# Side-chain swaps in a minibinder designed against CheW

The starting design is a 63-residue minibinder aimed at the chemotaxis protein CheW, and it cannot be placed on that target with confidence. Every structure and every effect on binding described here is a computational prediction, not a measurement.

Target sequence: MSDVNNTNDRSLDDLDDQQNKTDSEEYVTALIDGQLFGIPVLSVQDVLGPQTLANIPLAPPEVAGSLNLRGRIVTAIDLRKRLGMDPADREKSMSIVVDHHGELYSLLIDEVGEVLQVPMQNYERNPATLDPRWRDVSQGIFRLDGRLLVILQVQRLLDIIKVAAAA

Starting design: MEEFVLSLSEFLSVFRAARRYRRQGRPSVSFEMPTAEGVVRVRARRESDGLDEYRYLSFELLR

Predicted structure:
Amino acid sequence: MSDVNNTNDRSLDDLDDQQNKTDSEEYVTALIDGQLFGIPVLSVQDVLGPQTLANIPLAPPEVAGSLNLRGRIVTAIDLRKRLGMDPADREKSMSIVVDHHGELYSLLIDEVGEVLQVPMQNYERNPATLDPRWRDVSQGIFRLDGRLLVILQVQRLLDIIKVAAAA
Amino acid sequence: MEEFVLSLSEFLSVFRAARRYRRQGRPSVSFEMPTAEGVVRVRARRESDGLDEYRYLSFELLR
């Protein structure tokens, strides 16, 4: 007995991301210096391979430069520097473009992971053992079988740009 | 100037395709996907730390 088992379930899984599971959140995961981070899917516009960046004079050190994305100027943020980590080889860096209040930023990362859907009931606030350098930019965490998924708060990541603009 | 870009919807399509390979238990994969800018070669590797997820190593626009 051969059935048409074409799985509308996979298609329905895709559809329910936005409409039927408001108690769950989805995150694009990113590896940065061996640590797994999450960025809310609803903030993500694009995923980029390595890009050539234009220098921005007088930008804070955490600003890697700018890039032109389909006619729009996008500011690139070096997340390794923002998080107090060692520098990466930018020729191999991936990035995730986020929309923050109508402005686009490219977050440089080492690798892009999968999209994870996690129940918000499993969300925890920052543990006392969280790296102090990340506490200001971490919204919270999820525990994934002995690892932490650290959820980045995009507004806090970008506060360094507000400080530069104030100067 | 490399303007290679995946929209969120294109990235989700890559994720769905990679899930099929993940279900097959493959530790690493390389496959091709059509996008608005052309055919993209995706390379991904499964992390062996128990998360059973792929990490995407590269997206290469093919000419």
């Amino acid at each position: 007995m051969s059935d048409v088992n074409n799985t509308n379930d996979r298609s329905l899984d895709d559809l329910d991301d936005q409409q039927n599971k408001t108690d769950s959140e989805e995150y694009v995961t990113a590896l940065i210096d061996g640590q797994l981070f999450g960025i809310p899917v609803l903030s993500v516009q694009d995923v980029l391979g390595p890009q050539t960046l234009a220098n921005i004079p007088l930008a804070p050190p955490e600003v890697a430069g700018s890039l032109n994305l389909r006619g729009r100027i996008v500011t690139a943020i070096d997340l390794r520097k923002r998080l107090g980590m060692d520098p990466a080889d930018r020729e191999k860096s991936m990035s995730i473009v986020v929309d923050h209040h109508g402005e686009l930023y490219s977050l440089l990362i080492d690798e892009v992971g999968e999209v994870l859907q996690v129940p918000m009931q499993n969300y925890e606030r920052n543990p006392a053992t969280l790296d102090p350098r990340w506490r200001d930019v971490s919204q919270g965490i999820f525990r994934l079988d002995g690892r932490l998924l650290v959820i980045l708060q995009v507004q806090r990541l970008l506060d360094i740009i507000k400080v530069a603009a104030a100067a | 100037m490399e303007e290679f870009v995946l929209s969120l919807s294109e990235f989700l399509s890559v994720f769905r395709a990679a899930r099929r390979y993940r279900r097959q238990g493959r530790p690493s994969v390389s496959f091709e996907m059509p996008t608005a800018e052309g055919v993209v070669r995706v390379r991904a590797r499964r992390e062996s730390d128990g998360l059973d997820e792929y990490r995407y190593l590269s997206f290469e626009l093919l000419r």

Each variant is made from, and compared with, the parent, meaning the best design up to that point. Target residues are marked as such, and all others belong to the binder.

## The first helix and fourth strand

The first variant combines F15→H in the first helix with Y56→F in the fourth strand. Neither original residue has assignable contacts. Predicted affinity is far higher, and this design becomes the parent. H15 lies against CheW E114 and V115 and hydrogen-bonds to the latter's backbone, while F56 meets CheW L31, L36 and E111. Histidine may supply a polar anchor, and phenylalanine may suit the leucines, but their contributions cannot be separated.

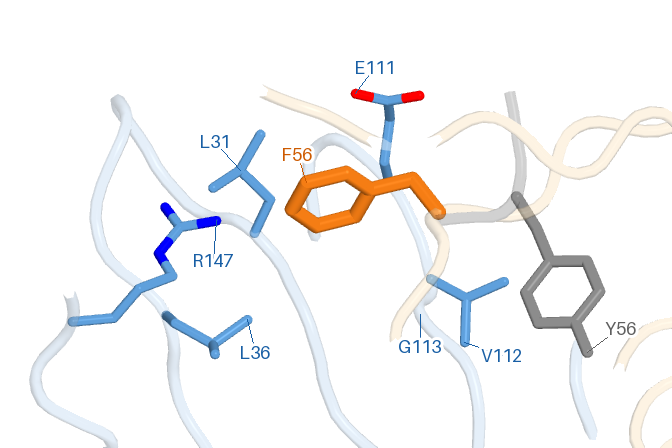
Y56→F near CheW L31, L36 and E111, with the old binder laid onto the new pose, the old side chain gray, the new one orange and target residues blue. Here and below, any dashes link polar atoms that lie close in one sampled model; the text goes by what most predictions agree on, which may be fewer bonds.

F11→L changes a helix residue that rests on CheW V28, V47 and V112, and the accompanying L51→I changes a loop residue touching CheW L144. The pair is predicted to be severely damaging. L11 reaches CheW V28 and V115 but misses the other two valines, and I51 has no lasting contact. Leucine may be too small to span this hydrophobic patch, though the loop swap could also be responsible.

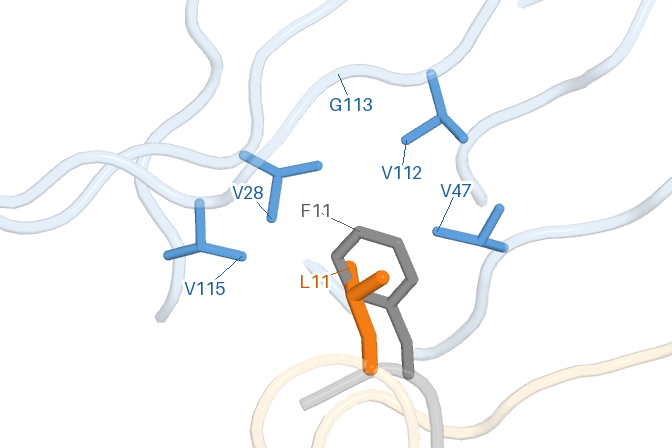
F11→L among CheW V28, V47, V112 and V115.

Next come E3→N and L57→T. In the parent, E3 in the N-terminal loop touches CheW Q51 and hydrogen-bonds to CheW T52, while L57 pairs backbones with CheW V112 and lies against target G113 and E114. The variant is a better predicted binder, and both swaps are kept. The new residues only graze the target, but the strand pairing shifts by one position: F56 now pairs with CheW V112, and Y54 with CheW E114. F4 also gains contact with CheW V47, and H15 a hydrogen bond to CheW E114. The benefit probably lies in this rearrangement.

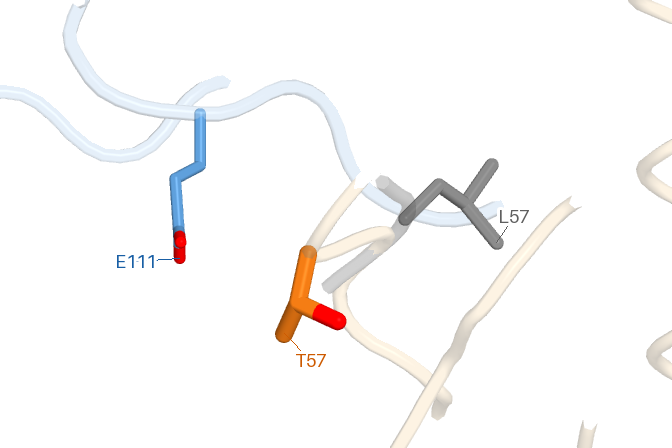
L57→T near CheW E111, with the old binder laid onto the new pose.

## The loop leading into the fourth strand

S7→A and E47→R alter two marginal contacts, with CheW Q45 and D46 for the serine and CheW R147 for the glutamate. Predicted affinity is lower. A7 remains marginal, while R47 brings a positive charge close to CheW R147. Although D49 gains a salt bridge to that target arginine, Y54 loses its backbone pairing. Charge repulsion is a plausible cause, but is not tested alone.

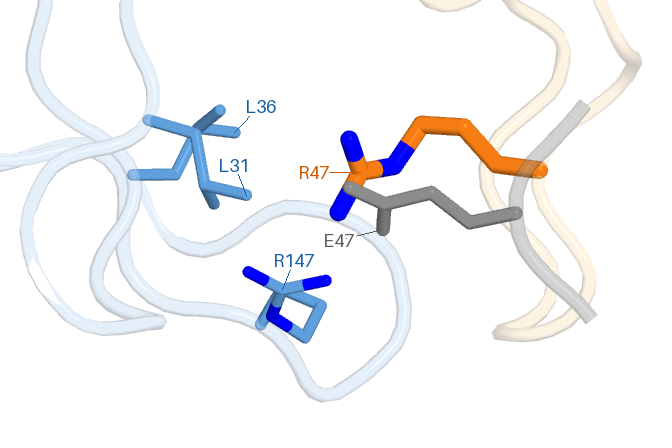
E47→R near CheW R147, L31 and L36.

E53→L replaces a loop glutamate that touches CheW L116 and sits near the negative charge of CheW E114. The swap is predicted to be advantageous and is carried forward. L53 settles against CheW T29 and E114, and A18 also reaches that glutamate. Relief of repulsion between two acids is the likely reason.

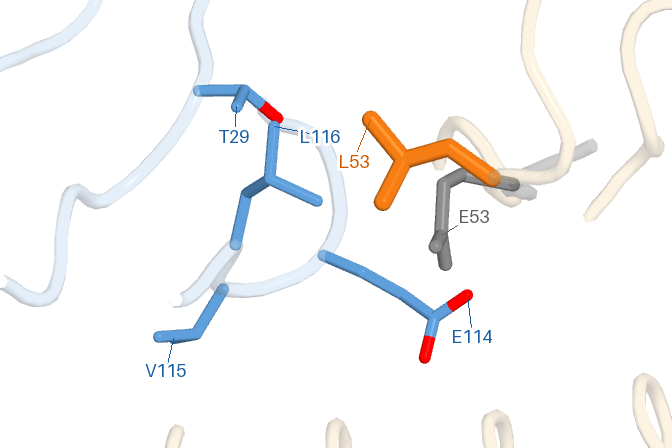
E53→L beside CheW T29, E114 and L116.

Y54→F removes the hydroxyl from a strand residue that lies against CheW E114 and hydrogen-bonds to it through its own backbone. Predicted affinity is essentially unchanged, so the parent stays. F54 keeps all these contacts, suggesting that the hydroxyl adds little.

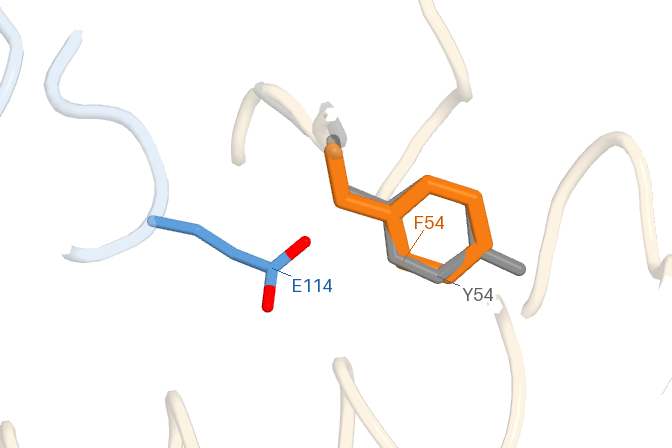
Y54→F beside CheW E114.

Another variant joins Y54→F to R55→H. Y54 pairs with CheW E114, while R55 touches CheW L31 and forms a salt bridge with CheW E111. The combination is predicted to be tolerated, but is not adopted. F54 behaves as before, and H55 keeps only the leucine contact. R45 now bridges to CheW E111, which may offset the loss.

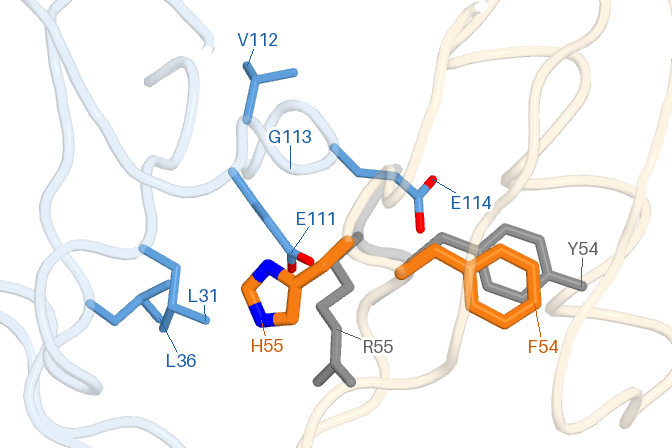
R55→H and Y54→F near CheW L31, E111 and E114.

## The ends of the first helix and nearby contacts

R19→E reverses the charge of a helix residue that touches CheW D13 and makes a backbone hydrogen bond to CheW E114. Predicted affinity stays about level, and the parent is retained. E19 loses the aspartate contact but keeps the hydrogen bond. Despite its acidic neighbours, this position appears not to need a positive charge.

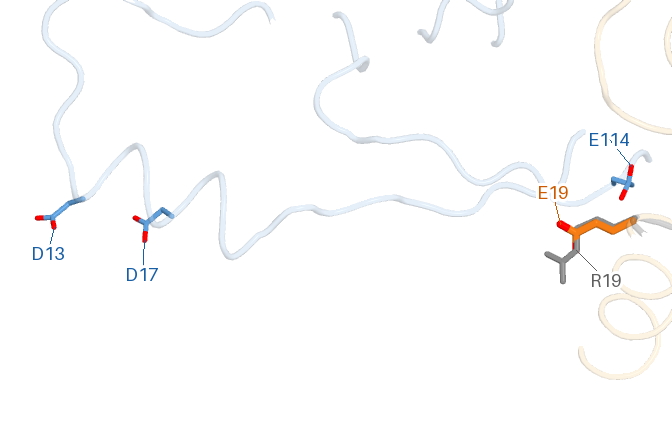
R19→E near CheW D13, D17 and E114.

L8→K is paired with F56→G. L8 rests on CheW V41 and V44 and pairs backbones with CheW Q45, while F56 pairs with CheW V112 and covers target V112, G113 and E114. The variant is a much poorer predicted binder. K8 keeps its pairing and hydrogen-bonds to the backbones of CheW V41 and V44. G56 has no persistent contact, and H15, A18 and R19 each lose an interaction with CheW E114. Glycine removes the ring and makes a strand more flexible, so it is the likelier cause, although the pair cannot establish this.

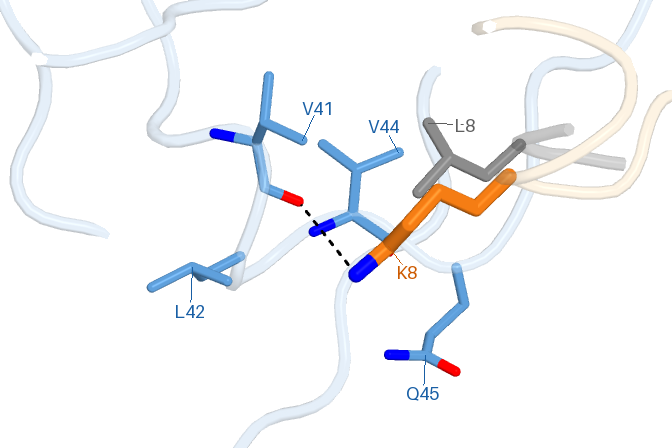
L8→K beside CheW V41, V44 and Q45.

R23→K alters a helix residue that forms a salt bridge with CheW D13, and L53→N alters the loop contact with CheW T29 and E114. Together they are predicted to be neutral, and neither is kept. K23 loses steady contact with the target, while N53 hydrogen-bonds to CheW T29 and touches target E114 and L116. Unless the two effects cancel, the salt bridge is dispensable, and position 53 benefits more from losing its acid than from being hydrophobic.

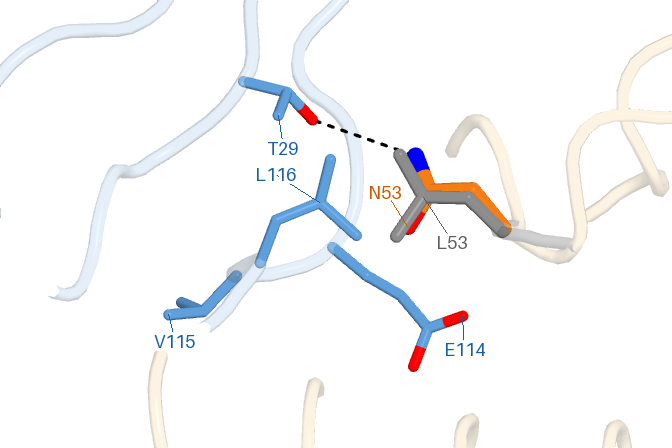
L53→N beside CheW T29, E114 and L116.

L8→R replaces the leucine on CheW V41 and V44, alongside Y54→F at the contact with CheW E114. Predicted affinity is similar to that of the parent, which remains in place. R8 preserves the pairing with CheW Q45 and hydrogen-bonds to the backbones of CheW L42 and V44, while F54 keeps the tyrosine's contacts. A long basic side chain seems acceptable at position 8, which points further toward F56→G as the source of the earlier loss.

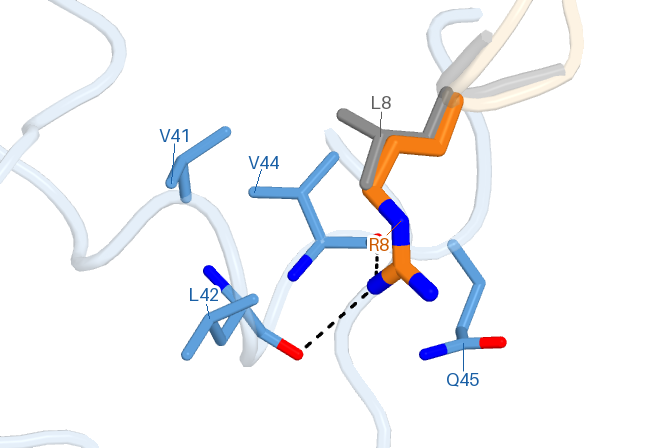
L8→R beside CheW V41, L42, V44 and Q45.

## The two strand pairings and their surroundings

L6→D changes a first-strand residue whose contact is a backbone hydrogen bond with CheW V47. Predicted affinity is far lower, and the binder can no longer be placed reliably. The contact alone does not explain this, since aspartate has the same backbone groups. Its charge and low preference for strands may disturb the local structure.

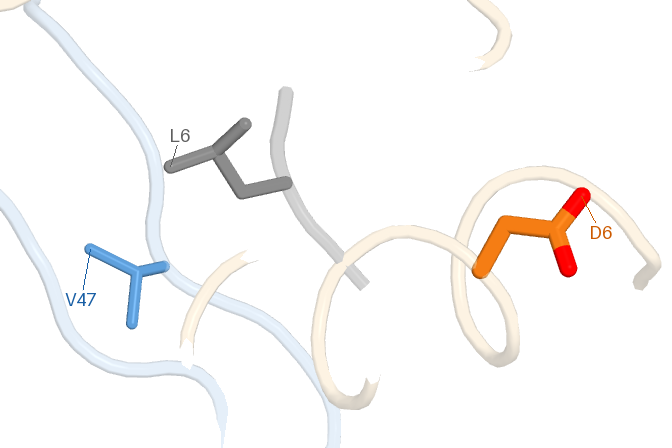
L6→D near CheW V47, with the variant laid onto the parent's pose.

L51→Y and Y54→H change the residues against CheW L144 and E114, respectively. The result is a far poorer predicted binder. Both keep their contacts, with Y51 also reaching CheW L116 and H54 adding a hydrogen bond to CheW E114. Elsewhere, F4 leaves CheW V47, and H15 and A18 each lose an interaction with CheW E114. The local gains may come at the expense of the overall fit.

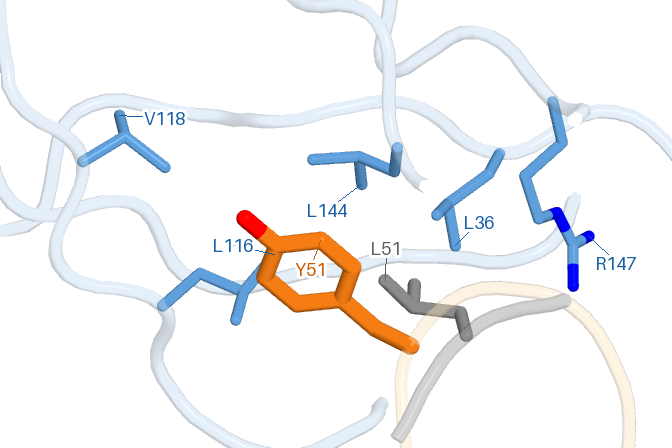
L51→Y near CheW L116, L144 and R147.

N3→D is combined with H15→F, a return to the starting residue. N3 only brushes CheW P50 and Q51, whereas H15 hydrogen-bonds to CheW E114 and the backbone of CheW V115. The swaps are predicted to be strongly damaging. D3 remains peripheral, and F15 touches both of the histidine's partners but cannot make its hydrogen bonds. Together with the first variant, this suggests that position 15 needs a polar ring, although neither comparison isolates it.

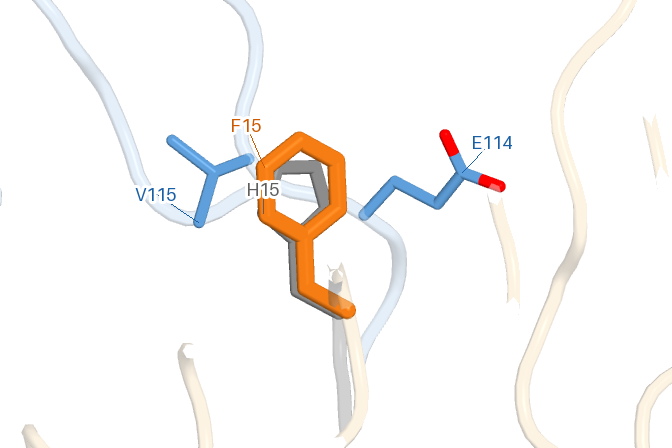
H15→F beside CheW E114 and V115.

R55→H now appears alone, replacing the arginine that touches CheW L31 and bridges to CheW E111. It is predicted to be tolerated, with no gain, and the parent stands. H55 again keeps the leucine contact while R45 takes up the salt bridge, so the two arginines may be alternative partners for one target acid.

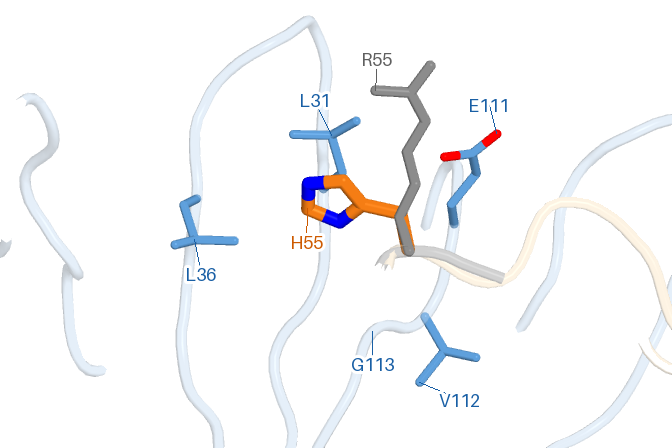
R55→H near CheW L31, L36 and E111.

F56→Y adds a hydroxyl to the ring covering CheW V112 through E114, and T57→H enlarges a residue that scarcely reaches CheW M94 and E111. The variant is a poorer predicted binder. Y56 keeps the parent's contacts and H57 gains a hydrogen bond to CheW E111, while L53 leaves CheW T29. These small differences do not clearly explain the decline.

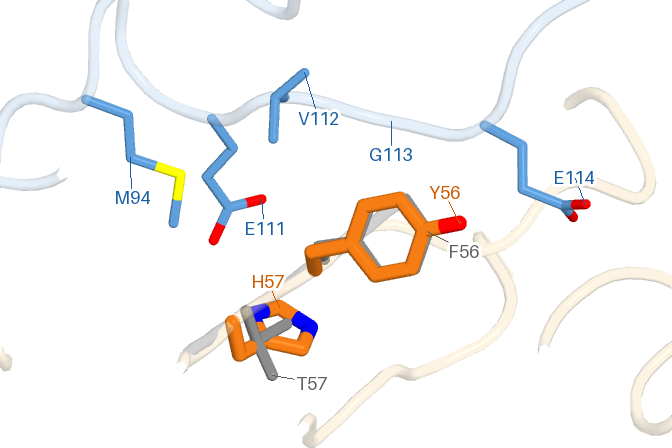
F56→Y and T57→H near CheW M94, E111, V112 and E114.

N3→L changes the light contact with CheW P50 and Q51, and L6→N changes the residue paired with CheW V47. Predicted affinity is much lower. L3 rests on CheW Q51 and N6 keeps its backbone bond, but F4, A18 and L53 lose contact with CheW V47, E114 and T29, respectively. Both variants with a polar residue at position 6 fare badly, suggesting that leucine helps to position the strand, though N3→L may contribute here.

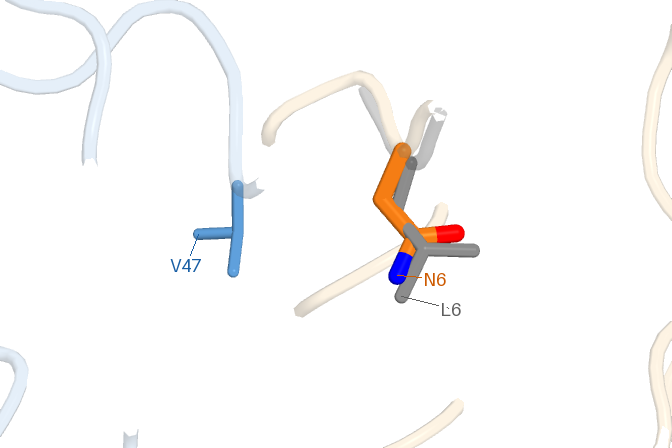
L6→N beside CheW V47.

## The whole interface

The best design is the parent established by E53→L, which also carries E3→N, F15→H, Y56→F and L57→T. Its predicted affinity is far higher than that of the starting design, and its interface is modelled with confidence.

Final design: MENFVLSLSEFLSVHRAARRYRRQGRPSVSFEMPTAEGVVRVRARRESDGLDLYRFTSFELLR

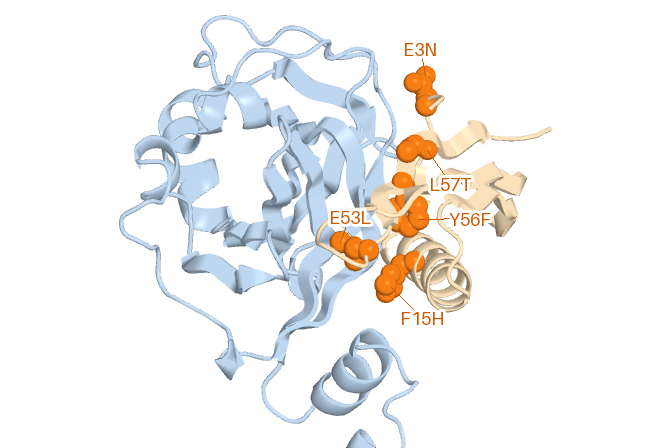
The final complex, with CheW pale blue, the binder pale orange and the side chains that differ from the start as orange spheres.

The predictions favor a binder that pairs backbones with two stretches of CheW. F4, L6 and L8 bond to target G49, V47 and Q45, while Y54 and F56 bond to target E114 and V112. The preferred side chains are leucine at 6, phenylalanine at 11 over the target valines, a hydrogen-bonding histidine at 15, leucine at 51 against CheW L144, an uncharged residue at 53 and phenylalanine at 56. Of these, only the preferences at 6 and 53 have support from single swaps.

There is more latitude at position 8 (leucine or arginine), 19 (arginine or glutamate), 23 (arginine or lysine), 54 (tyrosine or phenylalanine) and 55 (arginine or histidine). The predictions argue against a short polar residue at 6 and an acid at 53 and, less directly, against a smaller side chain at 11, glycine at 56 and a positive charge facing CheW R147. They favor keeping the helix and both strand pairings seated together over adding a local contact that disturbs them.